Mutating an antibody Fv against a DUF2024 family protein

The target is a DUF2024 family protein from Pseudomonadaceae: MEVKIFDTHVRTRDGRYLHFDVLVTEELGARAGEFARRWLAGRGIDEADISQGHCSYCHSEIATAEVAEAIRLHGHYILPLEGC

The starting Fv, with each chain numbered sequentially, is: VH: EVQLVESGGGLVQPGGSLRLSCAASGFTFSKNSFNWVRQAPGKGLEWVGEIQDEAHRSTTHYAESVKGRFTISRDDSKNSLYLQMNSLKTEDTAVYYCARESKGHFDDDSSDYAMDPWGQGTTVTVSS VL: DIVMTQTPLSLSVTPGQPASISCKSSQSVVDAMGQSKLNWVLQKPGQSPQRLIYEASNRASGVPDRFSGSGSGTDFTLKISRVEAEDVGVYYCMQDLQHLTFGQGTKLEIK

In silico complex, binder last:
Amino acid sequence: MEVKIFDTHVRTRDGRYLHFDVLVTEELGARAGEFARRWLAGRGIDEADISQGHCSYCHSEIATAEVAEAIRLHGHYILPLEGC
Amino acid sequence: EVQLVESGGGLVQPGGSLRLSCAASGFTFSKNSFNWVRQAPGKGLEWVGEIQDEAHRSTTHYAESVKGRFTISRDDSKNSLYLQMNSLKTEDTAVYYCARESKGHFDDDSSDYAMDPWGQGTTVTVSS
Amino acid sequence: DIVMTQTPLSLSVTPGQPASISCKSSQSVVDAMGQSKLNWVLQKPGQSPQRLIYEASNRASGVPDRFSGSGSGTDFTLKISRVEAEDVGVYYCMQDLQHLTFGQGTKLEIK
């Protein structure tokens, strides 16, 4: 299973920095931003809390078994990298 | 203080090679991505290539005009970025800048600091 | 590649007068979370480029409030409400949605 990686960076108005990847199949690539916003909202971070952001396609990889399973179940996978 | 300092420019003949360096300080180098940008005499800014942060396996991308001839690398232990230029052509004559990508610099308090780190440039002249 | 087209390529402005620079992209520069990845960069004579505006409308710190950016999608504008002598240089729009591409530059001079 090939996945698209959306490199996502968020700085909040209170000074937090979050770095994470949104992994989706090509079919759901247009929803990567929605998945990013949903994950942030679940952590108490809304649009109004964000002072600077970035979320764009970086590259594609072959999914690991863990990532592939999450995509089958939920349509996406969030890979936390920093501040999460 | 965030700094980027380019070096290694000089005069070289067509077909020659040159290695540029960019020394970084004042921020966490391994968490940041970088670009090389050049400016030919009297011309505008042109992207040369990028190198991603460690989390994205330092993946590189290049402008078509330099692909196959130039190689970007990084040494996170030395806080240094490199541009290896091979098979140089007269059209490669330019001032070369290194620049930190804005998307990856948000681990400090200063937005000025985080938003505008370009080096001062190093000049490459490719001439017979 | 995303092509960035600037107009005008040259401006000559009387001090204290406004200036306006247009930038058009060949495709949307909006990222997956809705951020316009459009920047304005100034290169003063003999200096490195410096960022003025990021994400279309946000001034970089230390940039005077006489500089403002606006626009969305593919059409963007940089405005200087009152040009000062220190504003001389070449202005570039730049997208960072994907690998960087730059407009041709707009040279601003004082009459």

Every structure and outcome here is a computed prediction, and none has been tested in the laboratory.

Q: Heavy-chain F106 in CDR-H3 touches target H9, R11, Y17 and Q52, and light-chain M33 in CDR-L1 touches target A36 and C55. What do F106->V and M33->F do together?

A: They are predicted to boost binding, and this mutant becomes the working design. Valine keeps only target R11 and Y17, while phenylalanine nestles among target T8, V10, G33, A36, R37, G53, H54 and C55. The ring probably fills a pocket between helix and strands, though either mutation could supply the gain.

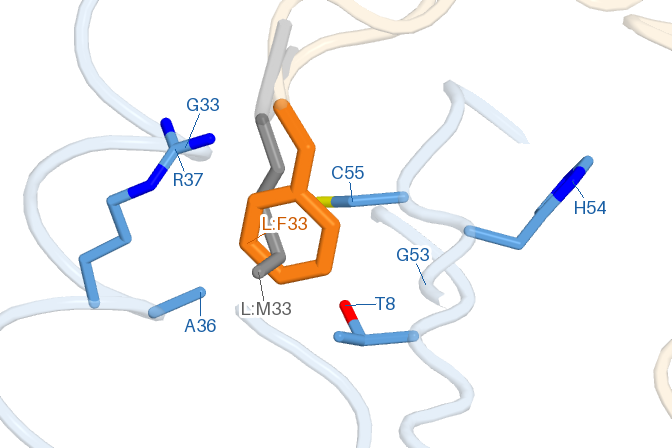
Light-chain M33->F near target T8, A36 and C55, with the old side chain gray, the new one orange and target residues blue. Only one of the repeated predictions is pictured each time, with dashes for its possible hydrogen bonds; the text goes by what most predictions agree on, which may be fewer bonds.

Q: Light-chain A32 rests against target C55, and their backbones share a hydrogen bond. How does A32->L fare?

A: It is predicted to be very damaging. Leucine keeps those contacts and reaches target F6 and R37, so lost contacts are not the explanation. Its branched, nonpolar side chain may fit poorly beside the helix.

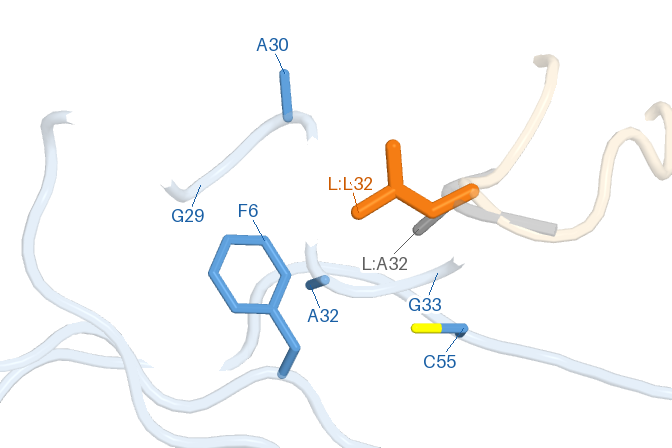
Light-chain A32->L near target F6, A30 and C55.

Q: Heavy-chain H105 touches target Y17 and hydrogen-bonds to target E82, while light-chain F33 occupies the pocket. What follows from H105->P with F33->M?

A: The modelled interaction gets weaker. Proline loses target E82, and methionine loses target V10, G33, G53 and H54. A less completely filled pocket is plausible, but this pair cannot separate the causes.

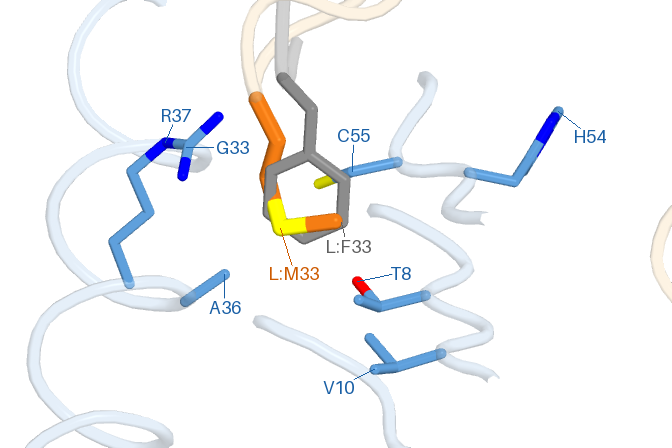
Light-chain F33->M near target T8, V10 and A36.

Q: Heavy-chain K103 in CDR-H3 contacts target H9 and H54 and forms a salt bridge with target D7. What if K103->Y accompanies light-chain A32->L, beside target C55?

A: The pair is expected to reduce affinity sharply. Tyrosine keeps both histidine contacts without the salt bridge, and leucine meets target F6 and A30. Leucine is the likelier cause, given its effect alone.

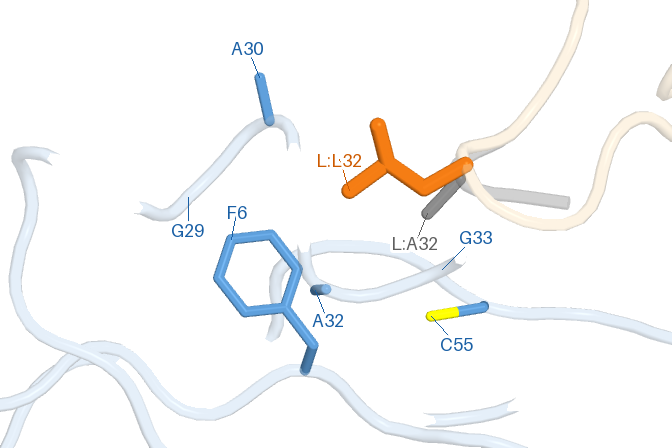
Light-chain A32->L beside target F6, A30 and G33.

Q: Heavy-chain D112 in CDR-H3 has no lasting contact with the target. What does D112->N do?

A: It is predicted to be tolerated, without a gain, and is not kept. Asparagine only grazes target Q52, suggesting that this charge matters little.

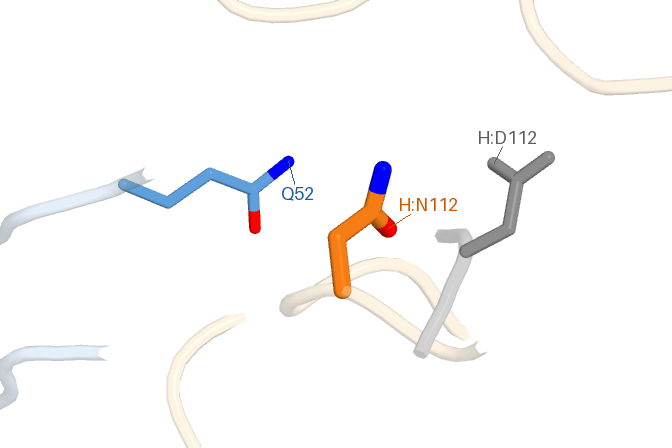
Heavy-chain D112->N near target Q52.

Q: Light-chain K37 in CDR-L1 lies against target H54 and hydrogen-bonds to the backbone of target G53. How does K37->E fare with light-chain A32->L, beside target C55?

A: This mutant is predicted to destabilize the complex greatly. Glutamate bonds to target H54 instead of G53, and heavy-chain K103 loses its salt bridge. Leucine, again against target F6 and A30, could explain the drop alone, leaving the charge reversal's effect unclear.

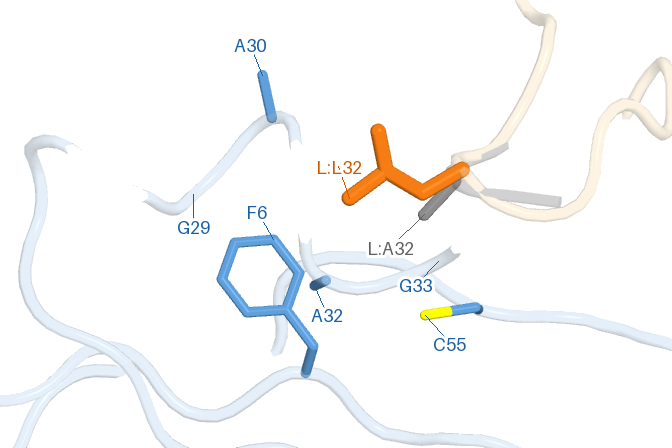
Light-chain A32->L with target F6, A30 and C55.

Q: Heavy-chain K103 contacts target D7, H9 and H54, and light-chain K37 contacts target G53 and H54. What happens with K103->Y and K37->F?

A: Predicted binding is about unchanged, and neither mutation is kept. Both rings lie against target H54, and their packing may offset the lost salt bridge and hydrogen bonds.

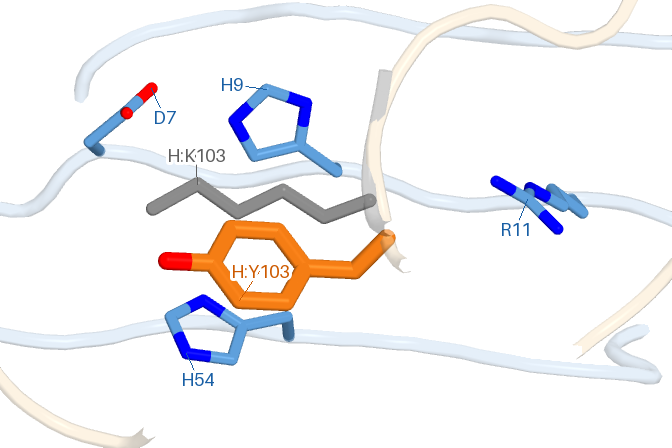
Heavy-chain K103->Y near target D7, H9 and H54.

Q: Heavy-chain A55 in CDR-H2 touches target L81, and the backbone of heavy-chain S102 bonds to target R11. What comes of A55->G with S102->D?

A: The modelled interaction gets much weaker. Both positions lose their contacts, neighboring CDR-H3 contacts loosen, and heavy-chain D53 sits near target D7. Lost packing and repulsion between acids may both contribute.

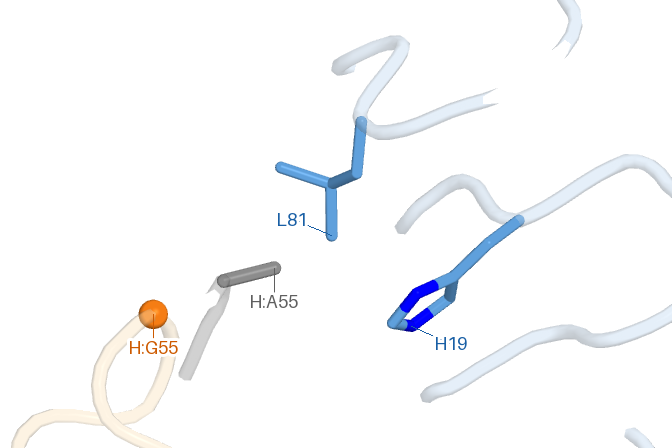
Heavy-chain A55->G near target H19 and L81.

Q: Heavy-chain K103 meets target D7, H9 and H54, and light-chain A32 meets target C55. How does K103->Y fare with A32->Q?

A: The pair is expected to enhance affinity, and both enter the working design. Tyrosine retains target H9 and H54. Glutamine touches target F6 and C55 and hydrogen-bonds to the backbone of target A32 and G33. Its amide may suit this helix better than leucine does, although neither mutation is tested alone.

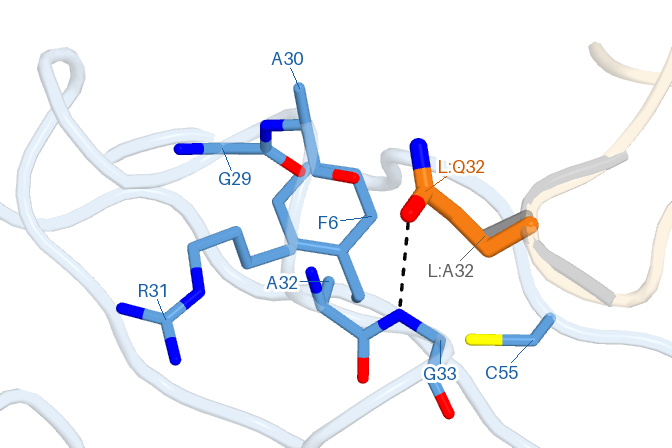
Light-chain A32->Q near target F6, A32 and G33.

Q: Heavy-chain H105 contacts target Y17 and E82. What does H105->P do by itself?

A: It is predicted to be tolerated but is not adopted. Proline keeps target Y17 and gives up E82, so that bond seems dispensable. This points to light-chain F33->M as the likelier problem in the earlier pairing.

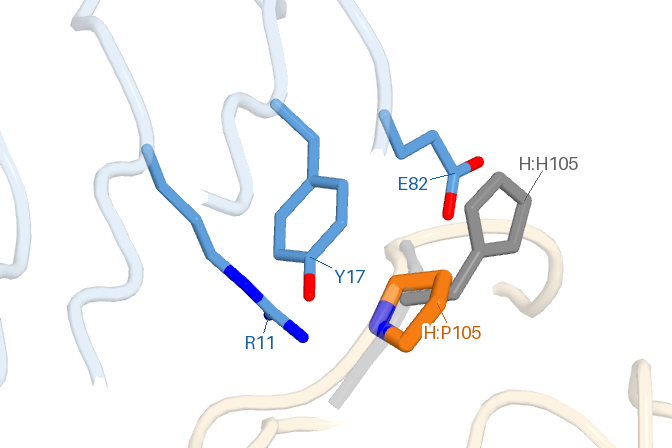
Heavy-chain H105->P near target R11, Y17 and E82.

Q: Light-chain K37 contacts target G53 and H54. What is the effect of K37->Y?

A: It is predicted to diminish binding severely. No reliable arrangement of the complex emerges, so contacts cannot explain why. Phenylalanine is tolerated here in an earlier mutant, which argues against blaming the ring alone.

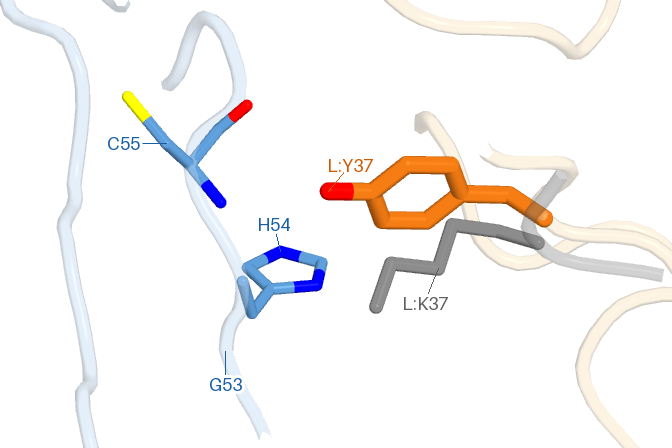
Light-chain K37->Y, overlaid on the earlier design's pose, near target G53, H54 and C55.

Q: Light-chain Q32 contacts target F6, A32, G33 and C55. What does Q32->G do?

A: The modelled interaction holds about steady, and the working design keeps glutamine. Glycine retains only the backbone bond to target C55, suggesting that glutamine's extra contacts are not essential.

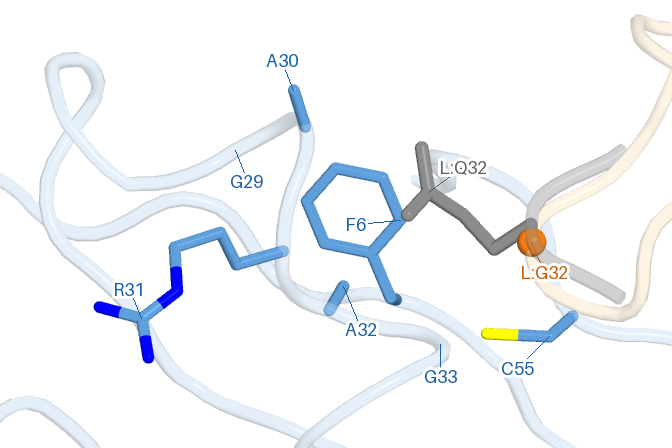
Light-chain Q32->G near target F6, G33 and C55.

Q: Light-chain D31 hydrogen-bonds to the backbone of target C55, and light-chain K37 to that of target G53. What about D31->L with K37->Y?

A: Together they are predicted to be highly damaging. Leucine makes no lasting contact, while tyrosine touches target H54 and bonds to the backbone of target C55. Tyrosine alone gives a large drop, so leucine's share is uncertain.

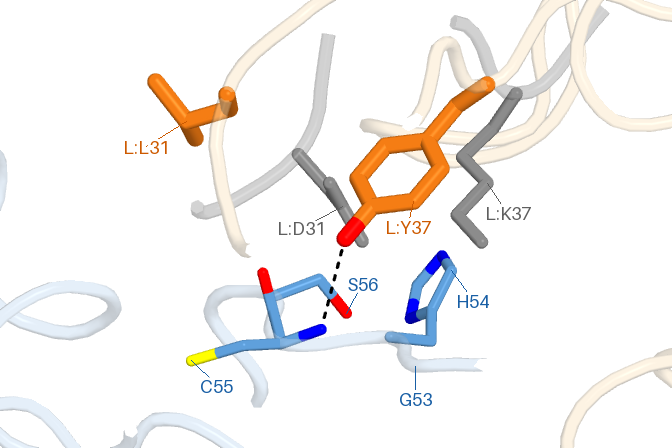
Light-chain D31->L and K37->Y near target G53, H54, C55 and S56.

Q: Heavy-chain Y113 in CDR-H3 touches target R11 and bonds to target Q52, while light-chain Q32 bonds to the target helix and C55. How do Y113->G and Q32->I fare?

A: They are expected to reduce affinity greatly. Glycine loses contact, isoleucine touches only target G33, and light-chain D31 also lets go of target C55. Removing the ring may cost packing, and branching near the backbone may disturb CDR-L1.

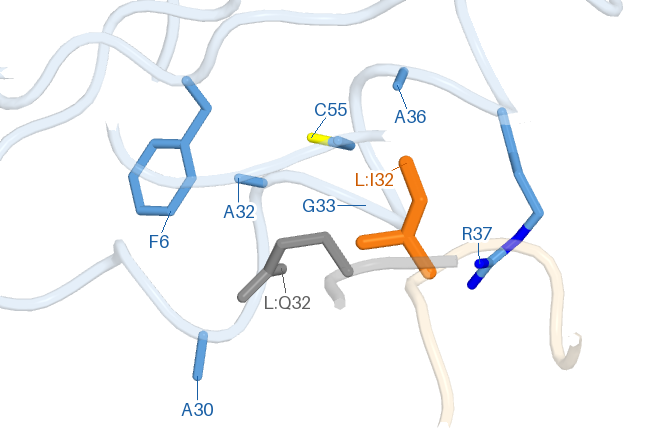
Light-chain Q32->I near target F6, G33 and C55.

Q: The backbone of heavy-chain G104 bonds to target R11, and light-chain F33 sits among target T8, V10, A36 and their neighbors. What results from G104->A with F33->N?

A: The mutant is predicted to destabilize the complex markedly, and its placement is too uncertain to read contacts. Small, polar asparagine probably suits the pocket poorly, though alanine might also strain CDR-H3.

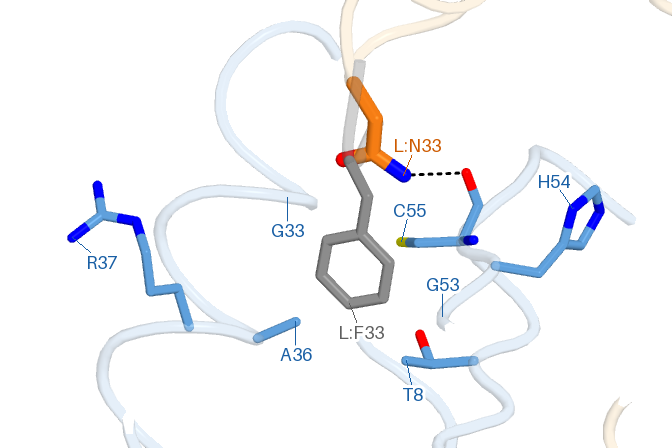
Light-chain F33->N near target T8, A36 and R37.

Q: Heavy-chain A114 in CDR-H3 makes no consistent target contact. What does A114->G do?

A: It is predicted to be advantageous and joins the working design. Glycine makes no contact either, but heavy-chain Q52 and H56 now touch target C58, and the latter also target H59. Heavy-chain Y103 and H105 lose their bonds to target H9 and E82, respectively. Added loop flexibility may let the heavy chain settle differently.

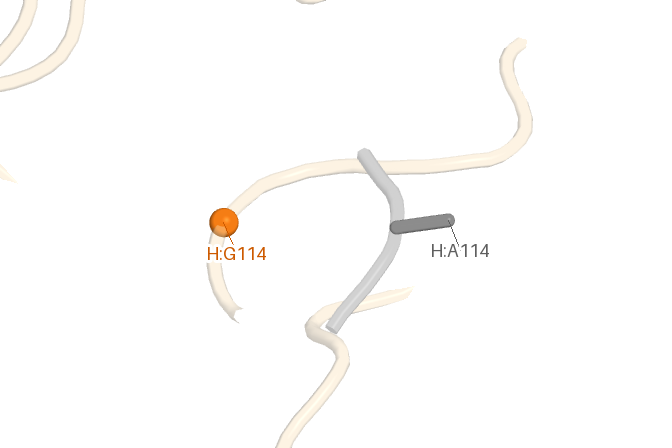
Heavy-chain A114->G, with the old binder overlaid on the new pose and no target residue close enough to draw.

Q: Heavy-chain Y103 lies against target H9 and H54, and light-chain K37 now both touches and bonds to target H54. What happens with Y103->Q and K37->N?

A: The modelled interaction gets far weaker. Glutamine keeps target H9 and asparagine bonds to target H54, but neither packs against that histidine. A hydrogen bond alone probably cannot replace this cover.

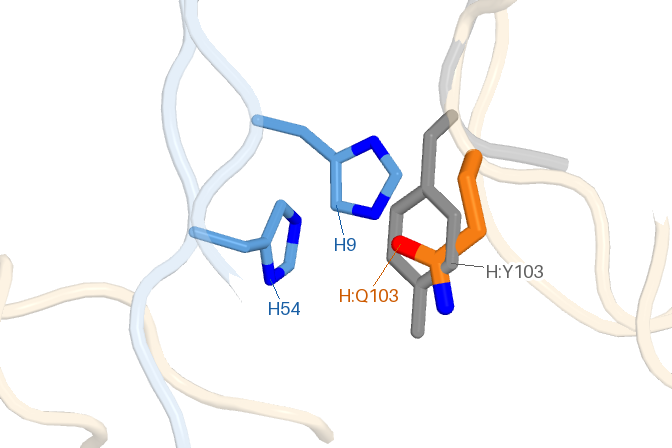
Heavy-chain Y103->Q near target H9 and H54.

The best design carries heavy-chain K103->Y, F106->V and A114->G with light-chain A32->Q and M33->F, and is predicted to bind far better than the start: VH: EVQLVESGGGLVQPGGSLRLSCAASGFTFSKNSFNWVRQAPGKGLEWVGEIQDEAHRSTTHYAESVKGRFTISRDDSKNSLYLQMNSLKTEDTAVYYCARESYGHVDDDSSDYGMDPWGQGTTVTVSS VL: DIVMTQTPLSLSVTPGQPASISCKSSQSVVDQFGQSKLNWVLQKPGQSPQRLIYEASNRASGVPDRFSGSGSGTDFTLKISRVEAEDVGVYYCMQDLQHLTFGQGTKLEIK

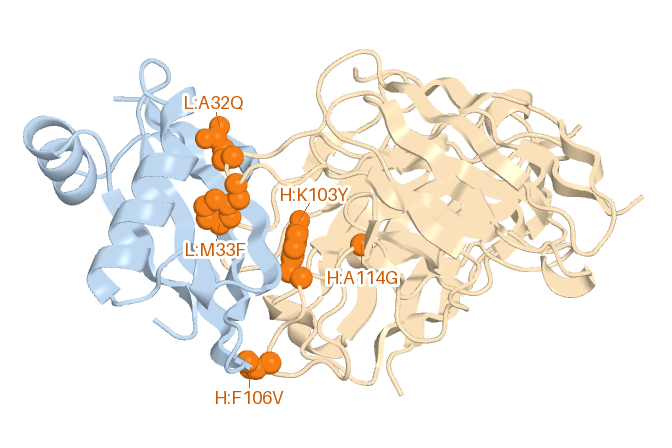
The whole final complex, with the target pale blue, the binder pale orange and side chains that differ from the start as orange spheres.

The predictions favor a CDR-L1 anchored by phenylalanine at light-chain 33, between the target's helix and strands, with light-chain D31 and the backbone of light-chain 32 bonded to target C55. Light-chain 32 accepts glutamine, glycine or alanine. Target H54 appears to want long or aromatic side chains against it, as supplied by heavy-chain Y103 and light-chain K37. The favored heavy chain also has glycine at 114, keeps CDR-H3 against target H9, R11, Y17 and Q52, and brings CDR-H2 onto target C58, H59 and L81.

The predictions most clearly disfavor leucine at light-chain 32 and tyrosine at light-chain 37. On the evidence of paired mutations only, they also argue against isoleucine at light-chain 32, losing the ring at light-chain 33 or heavy-chain 113, combining heavy-chain A55->G with S102->D, and replacing both partners of target H54 with smaller amides.